# Substitutions in a minibinder against a Phocaeicola GIY-YIG domain-containing protein

The site on this GIY-YIG domain-containing protein from Phocaeicola poses a mixed chemical problem. Exposed strand backbone and aromatic side chains lie beside an acidic loop and a patch of mixed charge, so a binder must cover nonpolar surface while replacing the water around the polar groups it buries.

Target sequence: MDELKFIRQGYFTFEIEDSLSEKTKAIPNGYGVYRIYANSIEGELLYIGKGGTVHTNGSFDKQPLKERLKNKQENMRREKFFIKKMNEDKQLKALYIEWFIIDEKLFLPAYYEAALIQDYYSKHSKLPKWNKKY

Starting minibinder, 68 residues: MTEEERDREALREARAALRAFLRANGLEGMLDPKRGVLEIEIPPPVARELERLKDEVRRRLARLQRRQ

This is the structural model for those sequences.
């Protein structure tokens, strides 16, 4: 990942009692990628995702990363999906979520997402457990 | 020492190395689960080593999960 450049980055933890809307409020408007870990930065990498889809004319859709993080996963709102996963696995007490904003004038979020997925696949011969396909 | 015990020890060492690195570089806030959204700036060489240390933890964790 030393080839990938991010212009802004950060992290937060989500617990069952938290509001995902409140936790994502301070994320800058922008496009990029995120990773979700079980419990802490020391945990299993569960998911790699992106925010930002580019149209034929080169413009981005109206859903920046912060909004994409709240959108749907597996046909339910992401917060509900997170709570469902934590209820299903009692050892999963929290999610550690890191976010990265890319220079949207130079790079596609899909390129960065694919690079992160490829790196994981090269090391583990599978996808992160919440990435059902890629 | 059994292979499972050896694998658990390797995971502990990888996590300890990650924690030590975070502290040495003023990034120990990443270990605090009660912080809100934190924007951070990480110099590229530090970011590369951080990724390597995180990858090692993930590698060791995957080995233990396959044993169970």
């Amino acid at each position: 990942m030393d080839e990938l450049k991010f212009i802004r980055q950060g992290y937060f933890t989500f617990e069952i009692e938290d509001s995902l809307s409140e936790k994502t409020k301070a994320i800058p408007n922008g496009y990029g990628v995120y990773r979700i870990y079980a419990n802490s930065i020391e945990g299993e990498l569960l998911y790699i995702g992106k925010g930002g889809t580019v149209h034929t004319n080169g413009s981005f859709d109206k859903q920046p990363l912060k909004e994409r993080l709240k959108n749907k996963q597996e046909n339910m709102r992401r917060e509900k999906f997170f709570i469902k996963k934590m209820n299903e696995d009692k050892q999963l007490k929290a999610l550690y979520i890191e976010w990265f904003i890319i220079d949207e004038k130079l790079f596609l979020p899909a390129y960065y997402e694919a690079a992160l997925i490829q790196d994981y696949y090269s090391k583990h011969s599978k996808l992160p457990k919440w990435n059902k396909k890629y | 020492m059994t292979e499972e015990e050896r694998d658990r020890e390797a995971l502990r060492e990888a996590r300890a190395a990650l924690r030590a690195f975070l502290r040495a570089n003023g990034l120990e806030g990443m270990l605090d689960p009660k912080r809100g959204v934190l924007e951070i700036e990480i110099p590229p060489p530090v970011a590369r080593e951080l990724e390597r240390l995180k990858d090692e933890v993930r590698r060791r964790l995957a080995r233990l999960q396959r044993r169970q």

All structures and outcomes here are computational predictions, and none has been tested by experiment.

In the starting design, the binder loop between helices 2 and 3 pairs with the target strand at Q9 and Y11. Binder helix 1 meets target E42, and helix 3 crosses target R35, Y37 and the loop from I41 to L45. Each round makes one substitution in the parent, the best design up to that point.

## Round 1: I40S

Binder I40, in the strand-pairing loop, makes a backbone hydrogen bond with target Q9 and rests against Q9 and Y11. As far as binding the target goes, I40S is predicted to be strongly detrimental, and the parent is retained.

Serine keeps the backbone bond but loses the packing, and binder K54 also stops packing against target Y37. Backbone pairing alone appears insufficient here, probably because the nonpolar side chain both buries surface and shelters the pairing from water.

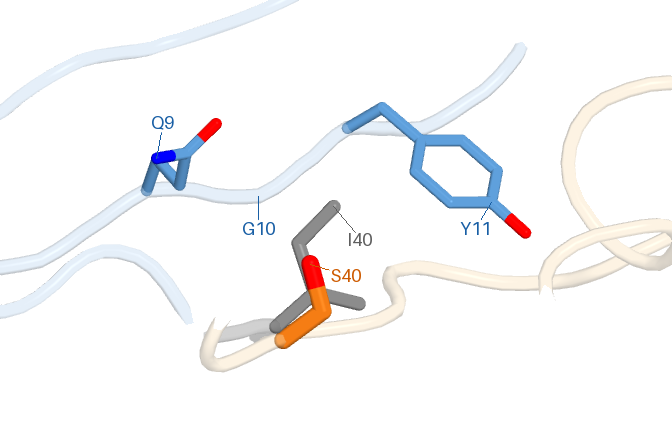
Binder I40S beside target Q9, G10 and Y11, with the old side chain in gray, the new one in orange and target residues in blue. Throughout, dashed lines are the polar contacts of just the one model drawn; the discussion ignores those that don't recur across predictions.

## Round 2: G36K

Binder G36, in the same loop, only grazes target Y11, F12 and K23. The G36K variant's predicted engagement with the target remains about steady, and the substitution is not carried forward.

Lysine makes the same marginal contacts. The position seems to have room for a long side chain without offering it a useful partner.

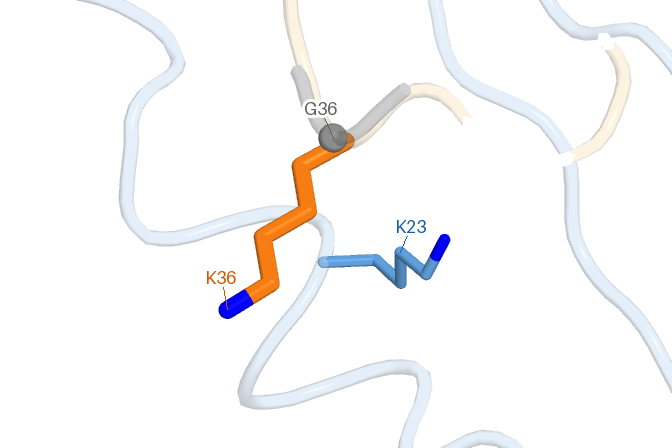
Binder G36K near target K23.

## Round 3: L31S

Binder L31, in helix 2, makes only glancing contact with target I41. After L31S, the binder is expected to hold the target about as tightly as the parent does, and leucine stays.

Serine lies at the fringe of target S40, I41 and E42. Leucine probably buries too little target surface for its removal to matter.

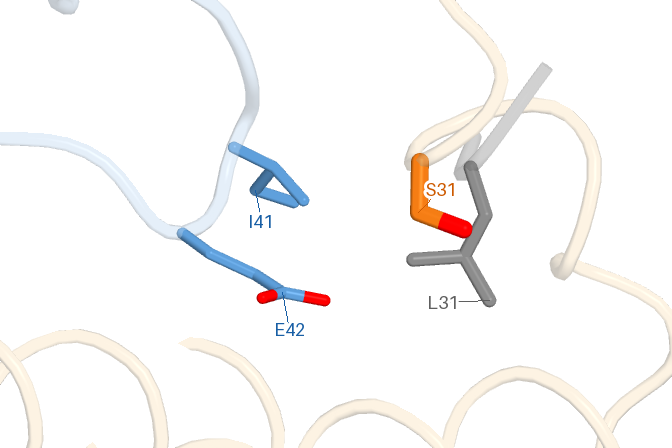
Binder L31S with target I41 and E42.

## Round 4: P33G

Binder P33 is a loop residue that brushes target T13 and E15. For target binding, P33G is predicted to be beneficial, and this variant becomes the parent.

The glycine backbone forms a hydrogen bond to target T13. Proline restricts backbone geometry and lacks an amide hydrogen, so replacing it plausibly lets the loop settle against the target strand.

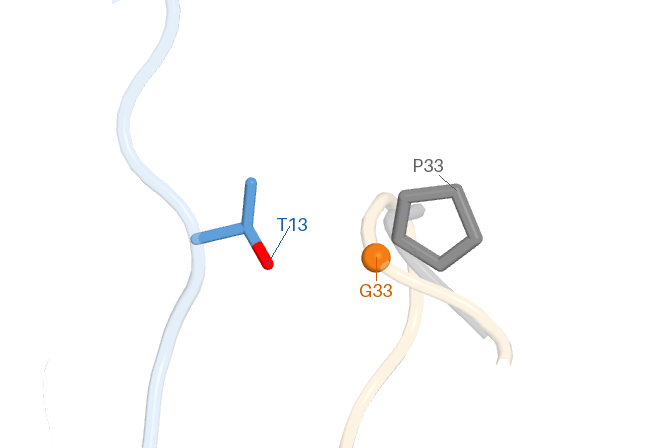
Binder P33G beside target T13.

## Round 5: L22F

Binder L22, in helix 1, scarcely reaches target I41. The L22F variant's engagement with the target is predicted to fade, so the parent stands.

Phenylalanine packs against I41, while binder M30 gains a backbone hydrogen bond to target Y96 and binder D55 gains packing against target K123. However, M30 no longer packs against I41, and the bond from binder G33 to target T13 disappears. The ring may win its contact by displacing a better-placed neighbor.

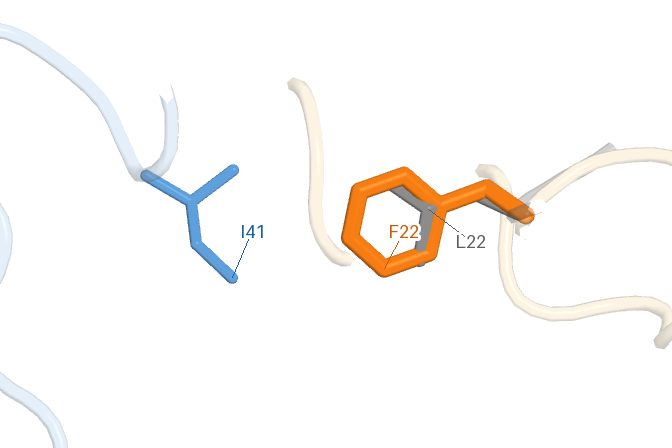
Binder L22F with target I41.

## Round 6: L50K

Binder L50, in helix 3, has no persistent contact with the target. After L50K, the modelled binder holds on far more loosely than the parent does, and the variant is dropped.

Lysine makes no persistent contact either, and the bond from binder G33 to target T13 is lost. These contacts do not explain so large an effect. One possibility is that leucine supports the binder's own hydrophobic core, where a charge would be costly.

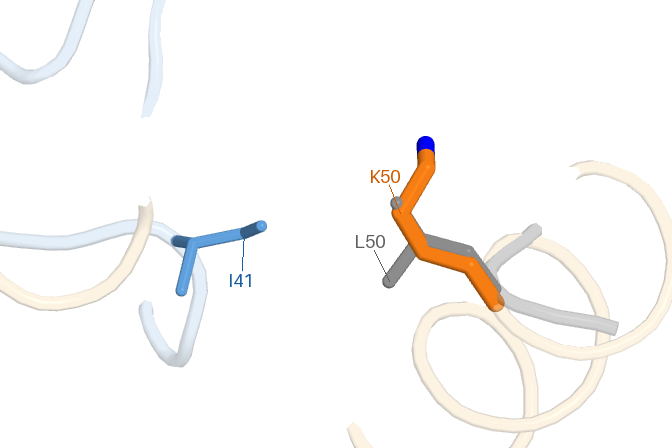
Binder L50K, shown with target I41.

## Round 7: V57L

Binder V57, in helix 3, lies against target E42. In terms of predicted binding, V57L is neutral, and the parent keeps valine.

Leucine covers the same residue. Binder R15 exchanges its hydrogen bond to the E42 backbone for a salt bridge with that residue, and binder D55 gains packing against target K123. The extra bulk seems to be absorbed by adjustments of little net value.

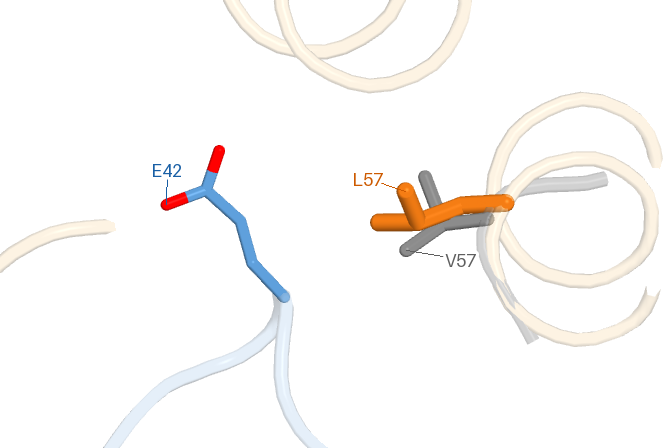
Binder V57L beside target E42.

## Round 8: R58E

In the parent, binder R58 extends from helix 3 across target Y37 and L45. The R58E variant's computed engagement with the target stays roughly level, and the substitution is not adopted.

Glutamate only skims target Y37, L45, Y120 and H124, and binder G33 loses its bond to target T13. New packing of binder L18 against target E42 and binder D55 against target K123 may compensate. A positive charge is apparently not required here.

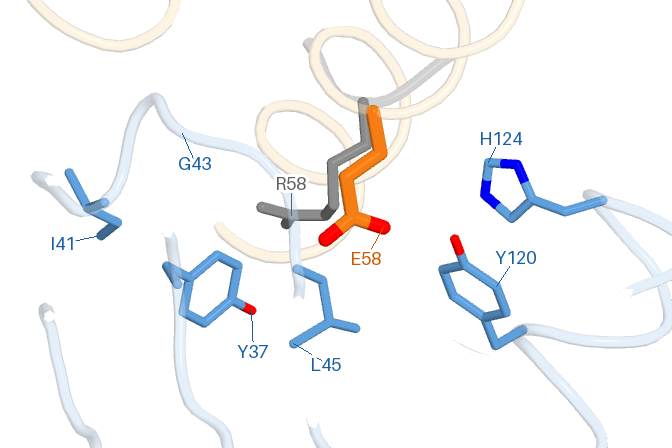
Binder R58E among target Y37, L45, Y120 and H124.

## Round 9: E39P

Binder E39, in the strand-pairing loop, forms a salt bridge with target R8 and packs against R8 and W99. After E39P, the binder is predicted to grip the target more loosely than the parent does, so glutamate remains.

Proline contacts target R8, P28 and W99, and binder M30 gains a backbone hydrogen bond to target Y96. The salt bridge is gone, however, as is the backbone pairing of binder L38 with target Y11. Proline likely does harm both by removing the charge and by distorting the adjacent backbone.

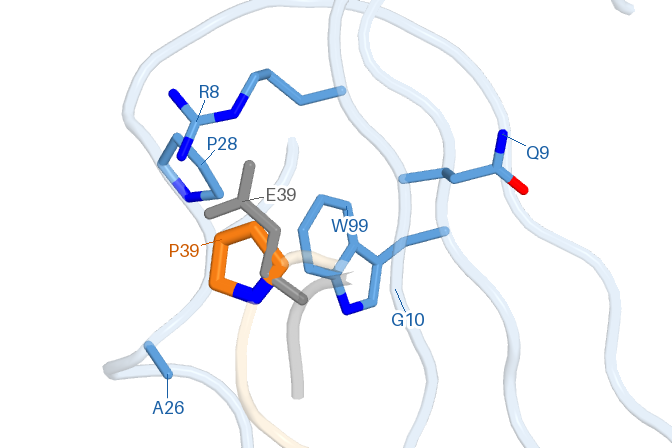
Binder E39P with target R8, Q9, P28 and W99.

## Round 10: M30L

Binder M30, in helix 2, nestles against target Y11 and I41, and its backbone hydrogen-bonds to Y11. As far as modelled binding goes, M30L is detrimental, and methionine is retained.

Leucine touches both residues, but the hydrogen bond is lost. Flexible, unbranched methionine may fill this space while leaving the backbone in bonding position, which branched leucine seems unable to do.

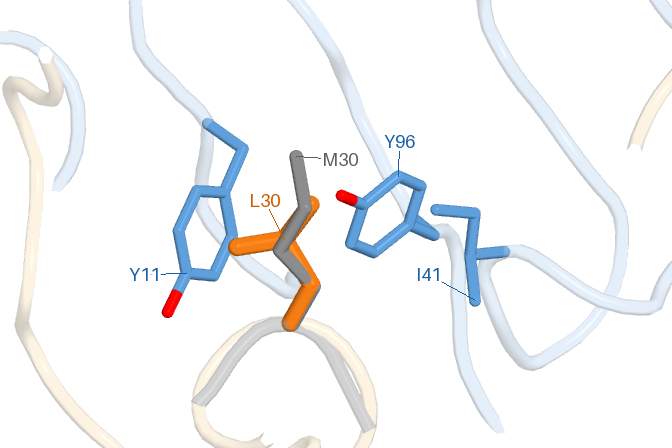
Binder M30L among target Y11, I41 and Y96.

## Round 11: K54N

Binder K54, in helix 3, forms a salt bridge with target E98, hydrogen-bonds to Y37 and lies along Y37 and I41, close to the like charge of target R35. The K54N variant's engagement with the target is expected to weaken, and the parent is unchanged.

Asparagine keeps only the bond to Y37. Binder R58 trades packing against Y37 for a hydrogen bond and approaches target R35, while binder G33 loses its bond to target T13. Lysine probably suits the site because its long chain supplies nonpolar contact and delivers a charge to E98.

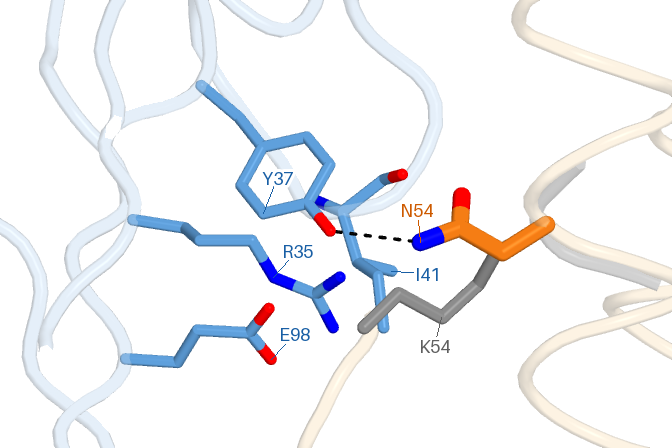
Binder K54N with target R35, Y37, I41 and E98.

## Round 12: V37L

Binder V37, a loop residue well packed in the starting design, only brushes target Y11 in the current parent. After V37L, the binder's predicted hold on the target is about as tight as the parent's, and valine is kept.

Leucine reaches target F12, A26, I27 and W99, a chemically suitable nonpolar patch. The contacts do not explain why this added packing brings no gain.

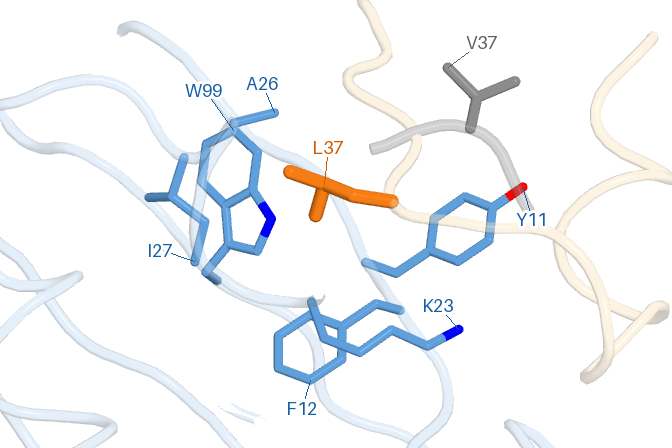
Binder V37L near target F12, A26, I27 and W99, with the old binder laid onto the new pose.

## Round 13: R58Q

Binder R58 still rests on target Y37 and L45 in the parent. For binding the target, R58Q is computed to be beneficial, and the variant, which also carries P33G, becomes the parent.

Glutamine hydrogen-bonds to the backbone of target G43 and L45 and packs against E44 and L45. Binder L18 also gains contact with target E42, but it does so with R58E too, without net benefit. The likelier cause is therefore the amide, which can both donate and accept hydrogen bonds, whereas the arginine side chain only donates and that of glutamate only accepts.

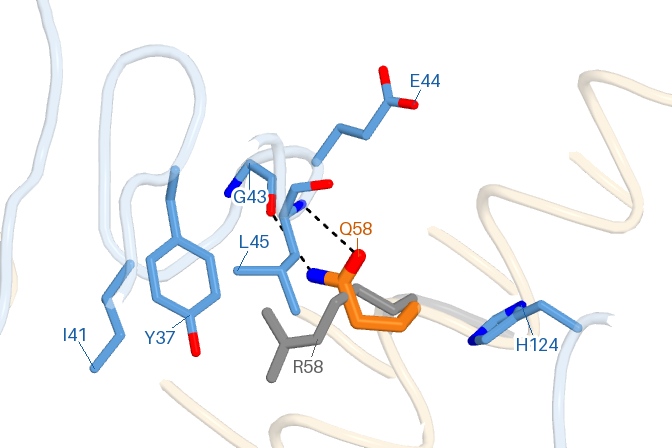
Binder R58Q with target Y37, G43, E44 and L45.

## Round 14: D55Y

Binder D55, in helix 3, forms a salt bridge with target K123 while sitting near the like charge of target D119. The D55Y variant's predicted engagement with the target declines, and aspartate stays.

Tyrosine lies against K123 but cannot pair with it ionically. The salt bridge appears to be worth more than the ring's packing and any relief of repulsion from D119.

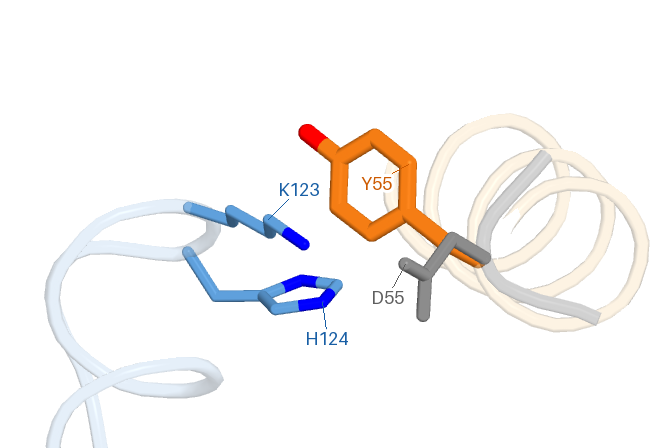
Binder D55Y beside target K123 and H124.

## Round 15: G29D

Binder G29, in helix 2, hydrogen-bonds through its backbone to target Y11. After G29D, the binder is modelled as holding on about as firmly as the parent does, and the substitution is set aside.

Aspartate preserves the bond and adds no contact. Because the interaction uses the main chain, it presumably tolerates this change of side chain.

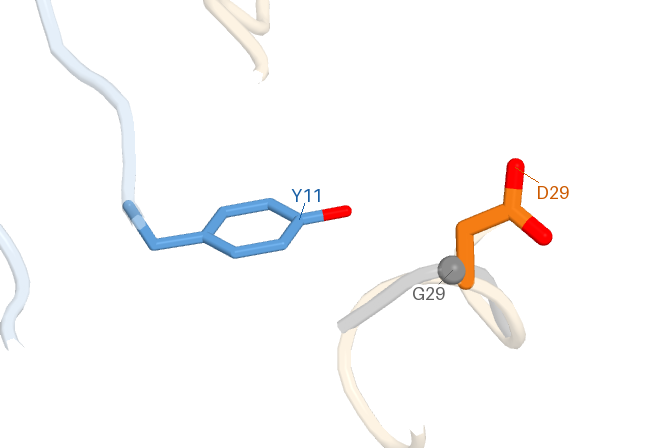
Binder G29D with target Y11.

## Round 16: R15Y

Binder R15, in helix 1, lies against target E42 and hydrogen-bonds to its backbone. As far as predicted binding goes, R15Y is severely detrimental, and the parent is retained.

The variant cannot be placed reliably on the target, so its contacts are unknown. A long, flexible cation plausibly suits this acidic loop better than a rigid, neutral ring, but that inference rests on the parent's structure.

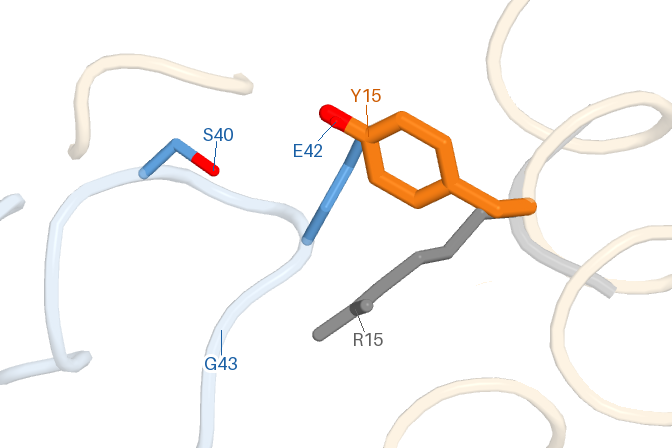
Binder R15Y near target S40, E42 and G43, with the variant laid onto the parent's pose.

## The final design

The best design overall carries P33G and R58Q. It is predicted to bind far better than the starting design, and its interface is modelled with confidence.

Final sequence: MTEEERDREALREARAALRAFLRANGLEGMLDGKRGVLEIEIPPPVARELERLKDEVQRRLARLQRRQ

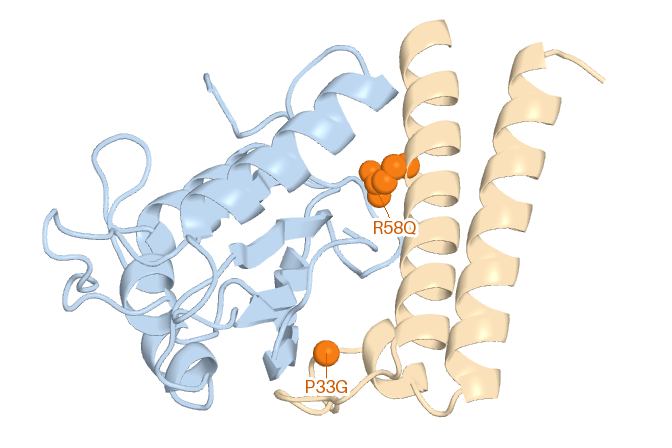
The final complex, with the target in pale blue, the binder in pale orange and the side chains changed by P33G and R58Q as orange spheres.

## What this target wants from a binder

Along the target strand, the predictions favor backbone hydrogen bonds supported by side-chain packing. Binder L38 and I40 pair with target Y11 and Q9, respectively, and position 40 does much better with nonpolar isoleucine than with serine. Methionine is preferred to leucine at binder position 30, against target Y11 and I41. Proline is disfavored at both loop positions where it is compared: glycine at 33 reaches target T13, and glutamate at 39 pairs with target R8.

On the binder's long helices, the predictions favor polar side chains matched to local partners. These are lysine at 54 for target Y37 and E98, aspartate at 55 for target K123, glutamine at 58 for the backbone of target G43 and L45, and arginine at 15 for target E42. Binder L18 and R19 also contact E42, though neither is varied.

The predictions argue against the aromatic replacements tried at binder positions 15, 22 and 55, a short neutral residue at 54, and lysine at 50, even though that position makes no lasting target contact. Binder positions 29, 31, 36, 37 and 57 tolerate the one alternative tried at each, without gain. Added packing alone brings no predicted improvement here, whereas both retained substitutions add hydrogen bonds that involve a backbone while preserving the strand pairing and salt bridges.